The target is a DUF309 domain-containing protein from Bacteriovoracales, possibly a single domain of it.

Target sequence: MTSKYYYGQFTEEHLKLLKTGISLYNEEKFWECHEEVEDLWLADYGDDARYVYWVVIQVATSLYHYLDDNLNGAEGMIRKAKRKLEICEKKNVETELLYKYLSWEKFKKIIRKIPEKSKIEDYNELYSFKFKNPNHWDKL

Starting minibinder, 75 residues: QELNAEEYTKRKVKRLKKKAGNETELEAIEQLIKVFEKADPEELSLLAQASPKDNEILRKEHLEFFYKRKKELEQ

Predicted structure:
Amino acid sequence: MTSKYYYGQFTEEHLKLLKTGISLYNEEKFWECHEEVEDLWLADYGDDARYVYWVVIQVATSLYHYLDDNLNGAEGMIRKAKRKLEICEKKNVETELLYKYLSWEKFKKIIRKIPEKSKIEDYNELYSFKFKNPNHWDKL
Amino acid sequence: QELNAEEYTKRKVKRLKKKAGNETELEAIEQLIKVFEKADPEELSLLAQASPKDNEILRKEHLEFFYKRKKELEQ
Repeated sequence: MTSKYYYGQFTEEHLKLLKTGISLYNEEKFWECHEEVEDLWLADYGDDARYVYWVVIQVATSLYHYLDDNLNGAEGMIRKAKRKLEICEKKNVETELLYKYLSWEKFKKIIRKIPEKSKIEDYNELYSFKFKNPNHWDKL
Repeated sequence: QELNAEEYTKRKVKRLKKKAGNETELEAIEQLIKVFEKADPEELSLLAQASPKDNEILRKEHLEFFYKRKKELEQ
């Protein structure tokens, strides 16, 4: 059975592969999350859907820096994540899977609330955010 | 946690071969070269590096190891 999405869009297979990374994110293992999803990102070279992986990597890395009390690192990463979100929209990468399984509307809103010049407290809401439990994605 | 270029290469080749199916080590190395050659130094901050300058040094170090390993595999 083939996906109903076009090449370059975020598909069921992309979501399935992302499961482990999202579990790590929800466990606040942000360094491990970035390593896991980086592998997916490297393997998916040439596929525009990899921009979704890129957002997750950069947000996880931002939160790694946030926990390390490194505002400059957190700010730099979130700025890059915002740019990757724009690219996801411009390249029509987004599918309903992001909204249904990754709480994509809320995720984007929280990221976009963080100002360009930020304070460490501006990351508290992003840190508190959790994705829907990946163990419940089995209906894919 | 920082890994030197040799250990990074070993880890990523192993993981890329698993994630991409039965790709050879040479194919994994060529994929790493392609990505590292074209990425902005700032985009390589995915390696959790703090600055673009440090990322450029890391890019060069990693590419040097990738090229060396590719040459070895082609013999």

The site is mostly helical. It combines an acidic stretch (Glu36, Glu38, Asp39) with a hydrophobic surface (Leu40, Trp41, Leu42, Ala43, Tyr45, Trp54). The starting binder meets the acids with Lys12, Arg15 and Lys19, and the hydrophobic surface with residues such as Leu16, Leu32, Val35 and Leu46. All structures and effects here are computed by a model that predicts and rates the interface, and none is measured.

## Mutant 1

What happens when the binder's glutamine 31 goes to tyrosine and proline 41 to aspartate?

Result: Predicted binding is much stronger. Gln31 hydrogen-bonds to the backbone of target Leu42, whereas Tyr31 also reaches the backbone of target Ala43 and Tyr45 and rests against Leu42 and Ala43. Its hydroxyl and ring plausibly suit a patch where exposed backbone lies beside nonpolar side chains. Binder Glu43 also gains a hydrogen bond to target Tyr45. Binder position 41 has no lasting contact either way, but may help indirectly. This mutant becomes the parent sequence, on which further mutations are made.

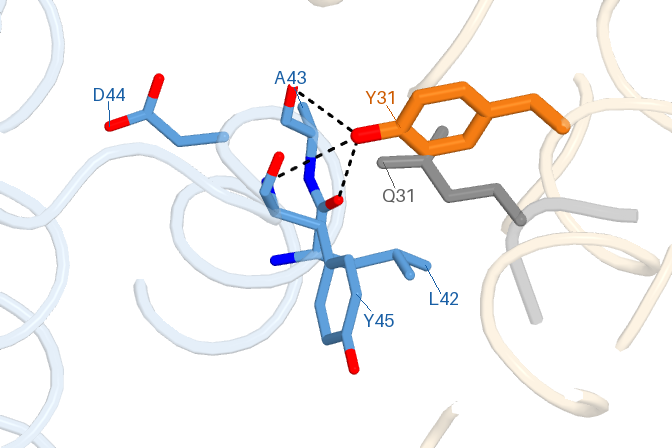
Glutamine 31 to tyrosine, with the old side chain gray, the new one orange, and target Leu42, Ala43, Asp44 and Tyr45 blue. Only one of the repeated predictions is pictured each time, with dashes for its possible hydrogen bonds; the text counts only contacts that most of the models share.

## Mutant 2

What follows from changing tyrosine 31 to isoleucine and glutamate 42 to glycine?

Result: The mutant is expected to be a much weaker binder. Ile31 has no hydroxyl for the backbone hydrogen bonds and only grazes target Leu42 and Tyr45. Gly42 gives up the glutamate's contact with target Trp54 and its salt bridge to Lys84. The binder shifts, and its Glu43 loses target Tyr45 and Arg50.

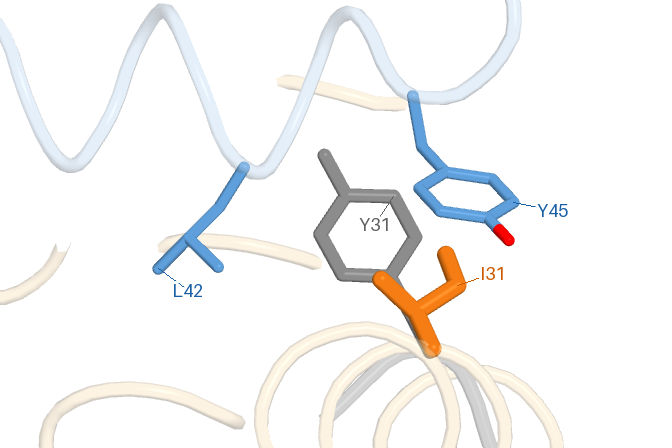
Tyrosine 31 to isoleucine near target Leu42 and Tyr45, with the old binder overlaid on the new pose.

## Mutant 3

How does the design respond to lysine 19 to arginine and leucine 47 to glutamine?

Result: Predicted binding is weaker. Arg19 keeps target Ala43 and adds Leu40, while Gln47 trades packing against target Trp41 and Leu42 for hydrogen bonds to His34 and Glu38. Binder Glu42 and Glu43 lose target Trp54 and Tyr45, respectively. The new polar bonds apparently do not repay the lost packing.

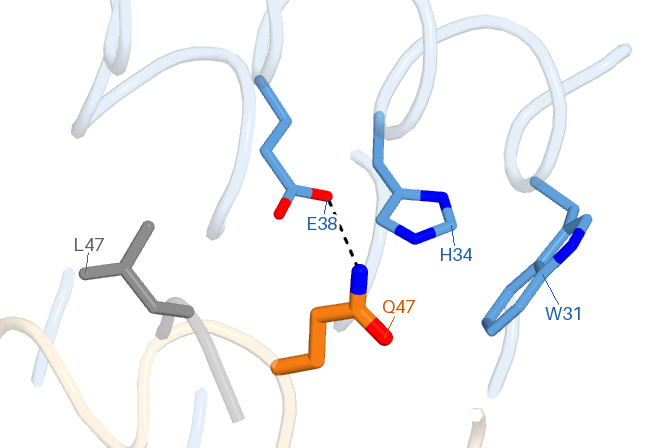
Leucine 47 to glutamine near target Trp31, His34 and Glu38, with the old binder overlaid on the new pose.

## Mutant 4

What about arginine 11 to glutamine with leucine 16 to phenylalanine?

Result: A weaker binder is expected. Neither residue at position 11 holds a contact. Leu16 lies against target Leu42 and Ala43, but here Phe16 meets only Leu42, so the rigid ring may fit less well.

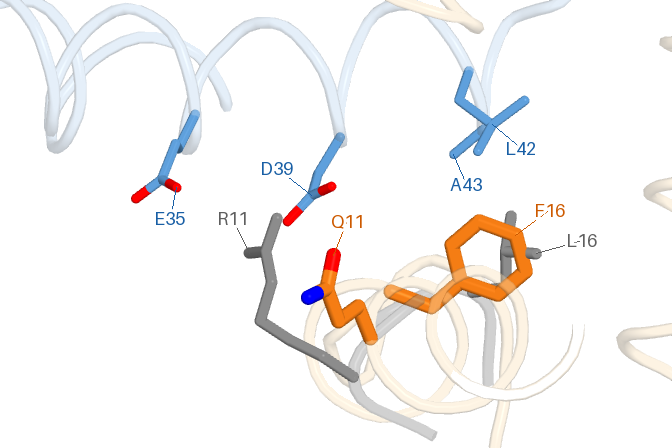
Leucine 16 to phenylalanine and arginine 11 to glutamine, with target Glu35, Asp39, Leu42 and Ala43.

## Mutant 5

And if leucine 16 to phenylalanine comes with leucine 47 to isoleucine?

Result: Predicted binding is much weaker. This time Phe16 keeps target Leu42 and Ala43, Ile47 keeps target Trp41 and Leu42, and binder Arg11 gains a salt bridge to target Glu35. The contacts do not explain the drop.

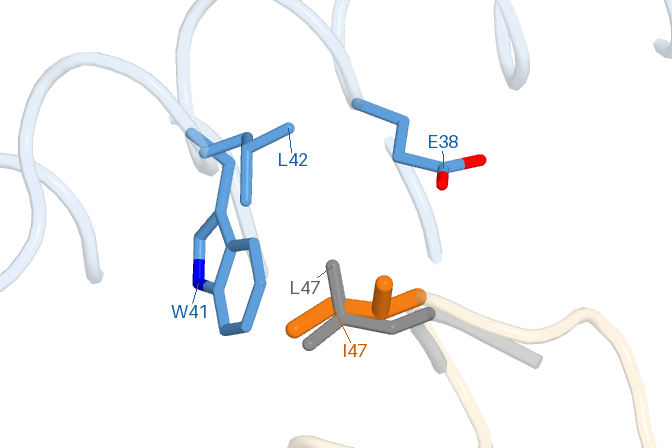
Leucine 47 to isoleucine beside target Glu38, Trp41 and Leu42.

## Mutant 6

What do lysine 12 to asparagine and leucine 47 to tyrosine do?

Result: They make predicted binding much weaker, and the binder cannot be placed reliably. In the parent sequence, Lys12 forms salt bridges with target Glu38 and Asp39, which neutral asparagine cannot do. Tyrosine may also be too bulky beside target Trp41 and Leu42.

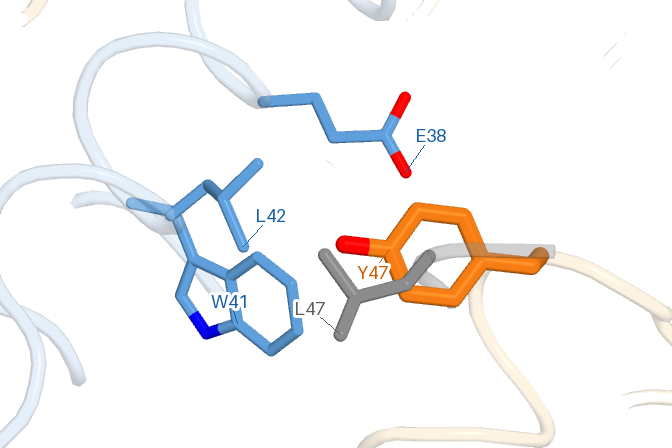
Leucine 47 to tyrosine beside target Glu38, Trp41 and Leu42.

## Mutant 7

How do glutamate 42 to tyrosine and glutamine 49 to arginine fare?

Result: A much weaker binder is expected, and its position on the target is uncertain. Tyrosine removes the charge that pairs with target Lys84, and arginine replaces a glutamine resting on target Trp31. Either could be responsible.

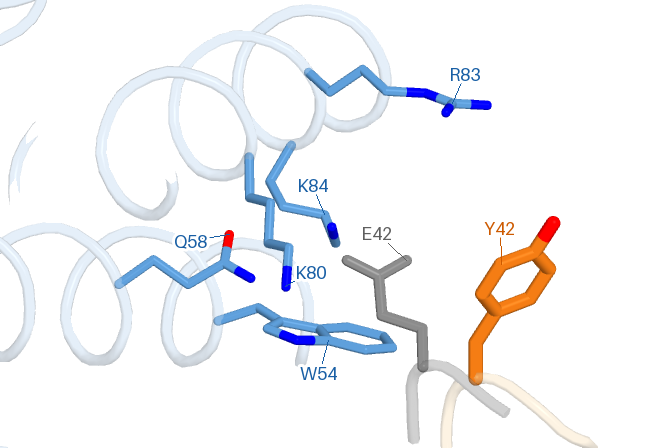
Glutamate 42 to tyrosine among target Trp54, Lys80, Arg83 and Lys84.

## Mutant 8

What is the effect of lysine 19 to glutamine with glutamate 43 to leucine?

Result: Predicted binding is much weaker, with no trustworthy model of the complex. In the parent sequence, Lys19 touches target Ala43, while Glu43 lies against target Trp41, Tyr45 and Trp54, hydrogen-bonds to Tyr45 and pairs with Arg50. Leucine can form neither polar link, a likely cost.

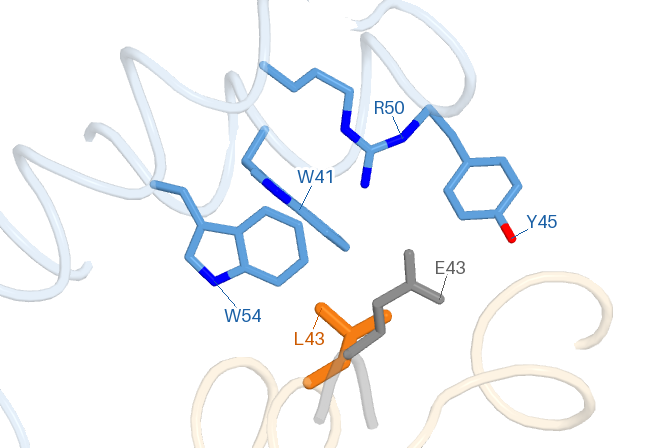
Glutamate 43 to leucine among target Trp41, Tyr45, Arg50 and Trp54.

## Mutant 9

What comes of arginine 11 to lysine and arginine 15 to asparagine, both in the first helix?

Result: Predicted binding is stronger. Lys11 brushes target Glu35, where Arg11 has no stable contact. Asn15 stays against target Asp39 but replaces salt bridges to Glu36 and Asp39 with a hydrogen bond to Asp39. These contacts offer no clear reason for the gain. Both mutations enter the parent sequence.

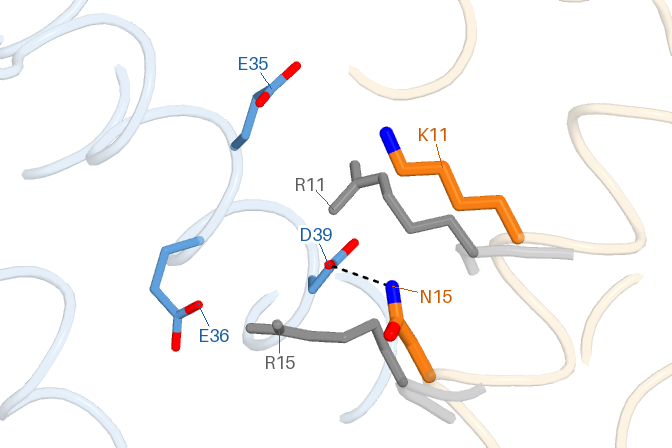
Arginine 15 to asparagine and arginine 11 to lysine, with target Glu35, Glu36 and Asp39.

## Mutant 10

What if alanine 20 goes to leucine and leucine 32 to glutamate?

Result: The mutant is expected to bind much more weakly and finds no convincing placement. Glutamate puts a charge where Leu32 meets the nonpolar target Leu42, and leucine may crowd the spot where the small Ala20 touches target Ala43.

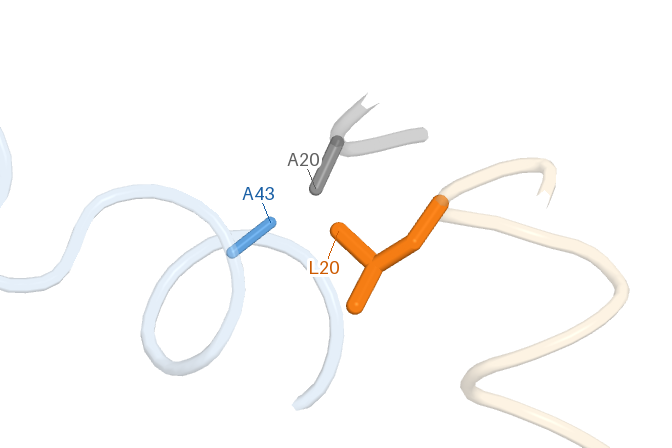
Alanine 20 to leucine beside target Ala43.

## Mutant 11

How does the binder take lysine 19 to tryptophan and alanine 20 to glutamate, both in a loop?

Result: It is expected to be a stronger binder. Lys19 pairs with target Glu36 and touches Leu40, whereas Trp19 spreads over target Leu17, Leu40 and Ala43. Glu20 loses the alanine's contact with target Ala43, and binder Asn15 loses its hydrogen bond. The broader hydrophobic cover probably outweighs these losses. Both mutations join the parent sequence.

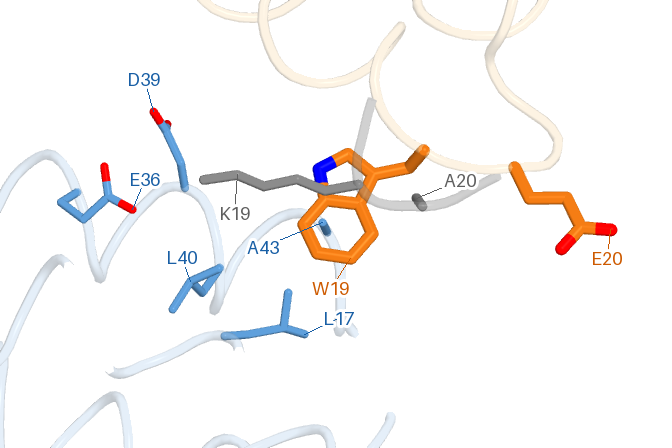
Lysine 19 to tryptophan and alanine 20 to glutamate, with target Leu17, Glu36, Leu40 and Ala43.

## Mutant 12

Where do leucine 16 to threonine and leucine 47 to phenylalanine lead?

Result: Predicted binding is much weaker. The shorter, polar Thr16 loses target Ala43 and scarcely reaches Leu42. Phe47 keeps target Trp41 and adds Leu42, and binder Asn15 regains its hydrogen bond. Lost packing at position 16 is a plausible cause, though the ring at 47 may also contribute.

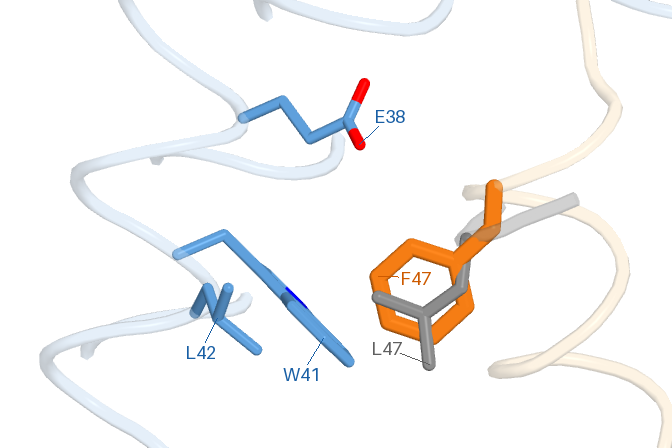
Leucine 47 to phenylalanine beside target Glu38, Trp41 and Leu42.

## Mutant 13

What happens with lysine 12 to glutamate and glutamate 42 to lysine?

Result: A much weaker binder is expected, with no dependable bound structure. In the parent sequence, Lys12 pairs with target Asp39, and Glu42 with target Arg83 and Lys84. Reversing both charges probably turns attraction into repulsion.

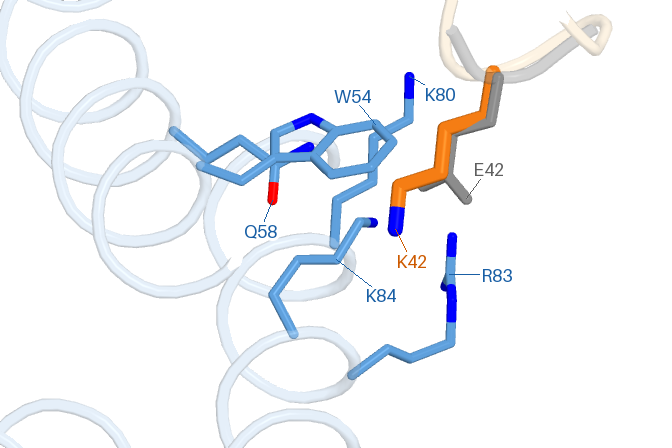
Glutamate 42 to lysine, overlaid on the earlier pose, with target Trp54, Arg83 and Lys84.

## Mutant 14

How about leucine 32 to methionine with glutamate 43 to glycine?

Result: Predicted binding is much weaker, and the binder's placement is unclear. Methionine could in principle still cover target Leu42. Glycine seems the costlier change, since it offers target Tyr45 and Arg50 no side chain and tends to loosen helices.

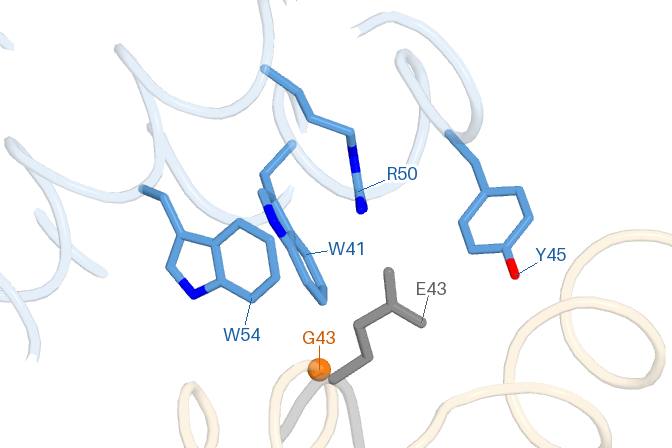
Glutamate 43 to glycine among target Trp41, Tyr45, Arg50 and Trp54.

## Mutant 15

What do lysine 12 to tyrosine and glutamate 43 to serine bring?

Result: The mutant is expected to be a much weaker binder, and no reliable complex emerges. Both replacements are neutral, so losing the salt bridges to target Asp39 and Arg50 is a likely reason.

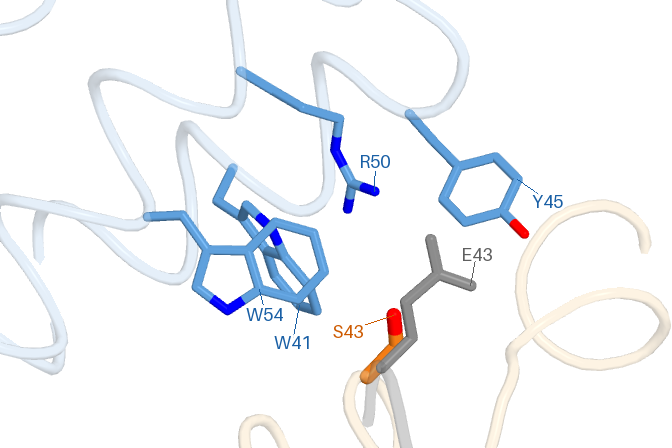
Glutamate 43 to serine among target Trp41, Tyr45, Arg50 and Trp54.

## Mutant 16

What changes with glutamate 43 to histidine and leucine 47 to glutamate?

Result: Predicted binding is much weaker, and the new contacts are too uncertain to read. Histidine lacks the negative charge that suits target Arg50. Glu47 would put an acid against target Trp41 and near Glu38, probably a poor match for both.

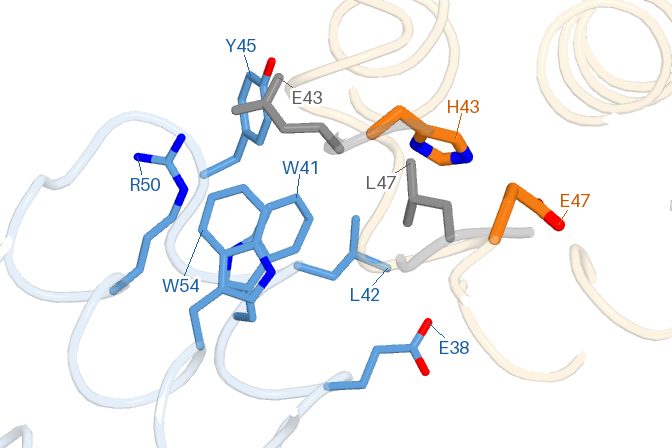
Glutamate 43 to histidine and leucine 47 to glutamate, overlaid on the earlier pose, with target Glu38, Trp41, Tyr45 and Arg50.

## Mutant 17

How do leucine 16 to phenylalanine and leucine 46 to valine play out?

Result: A much weaker binder is expected. Phe16 loses its hold on target Leu42 and Ala43, although binder Asn15 recovers its hydrogen bond. Val46 keeps the leucine's partners, target Glu38, Trp41, Trp54 and Ile57, but may fill the space less fully.

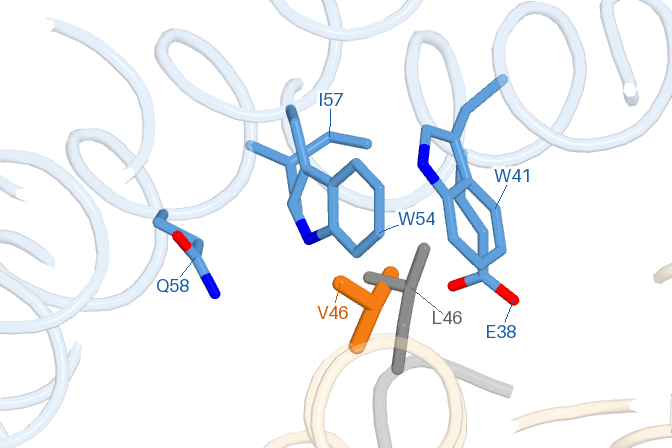
Leucine 46 to valine among target Glu38, Trp41, Trp54 and Ile57.

## What the target wants

The best design is mutant 11, whose predicted binding is much stronger than that of the starting binder. Its new residues are Lys11, Asn15, Trp19, Glu20, Tyr31 and Asp41.

Final sequence: QELNAEEYTKKKVKNLKKWEGNETELEAIEYLIKVFEKADDEELSLLAQASPKDNEILRKEHLEFFYKRKKELEQ

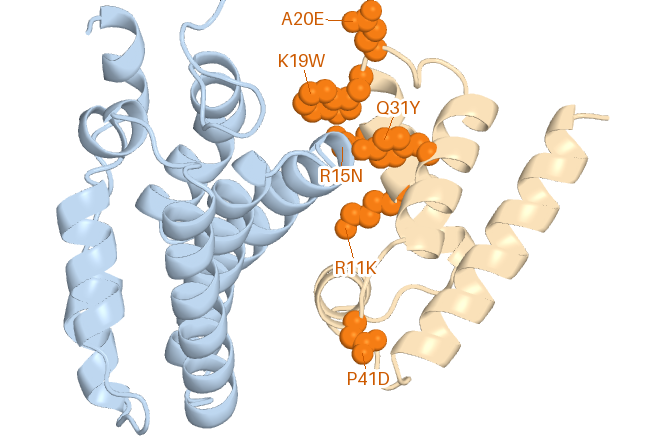
The final complex, with the target pale blue, the binder pale orange and side chains that differ from the start as orange spheres.

Because the mutations come in pairs, preferences at single positions are inferences. The predictions favor a binder that covers the target's hydrophobic surface, with a tyrosine at 31 to bond to the backbone around target Leu42 and a tryptophan at 19 to span target Leu17, Leu40 and Ala43. They also favor keeping leucines at 16 and 32 against target Leu42, and at 46 and 47 against target Trp41.

Around this core they favor matched charges: binder Lys11 and Lys12 facing target Glu35 and Asp39, binder Glu42 facing target Arg83 and Lys84, and binder Glu43 linking target Arg50 and Tyr45. Positions 15 and 19 can do without their salt bridges. The changes to avoid, by these predictions, are removing or reversing the charge at 12, 42 or 43, and replacing the interface leucines with aromatic, beta-branched or polar side chains.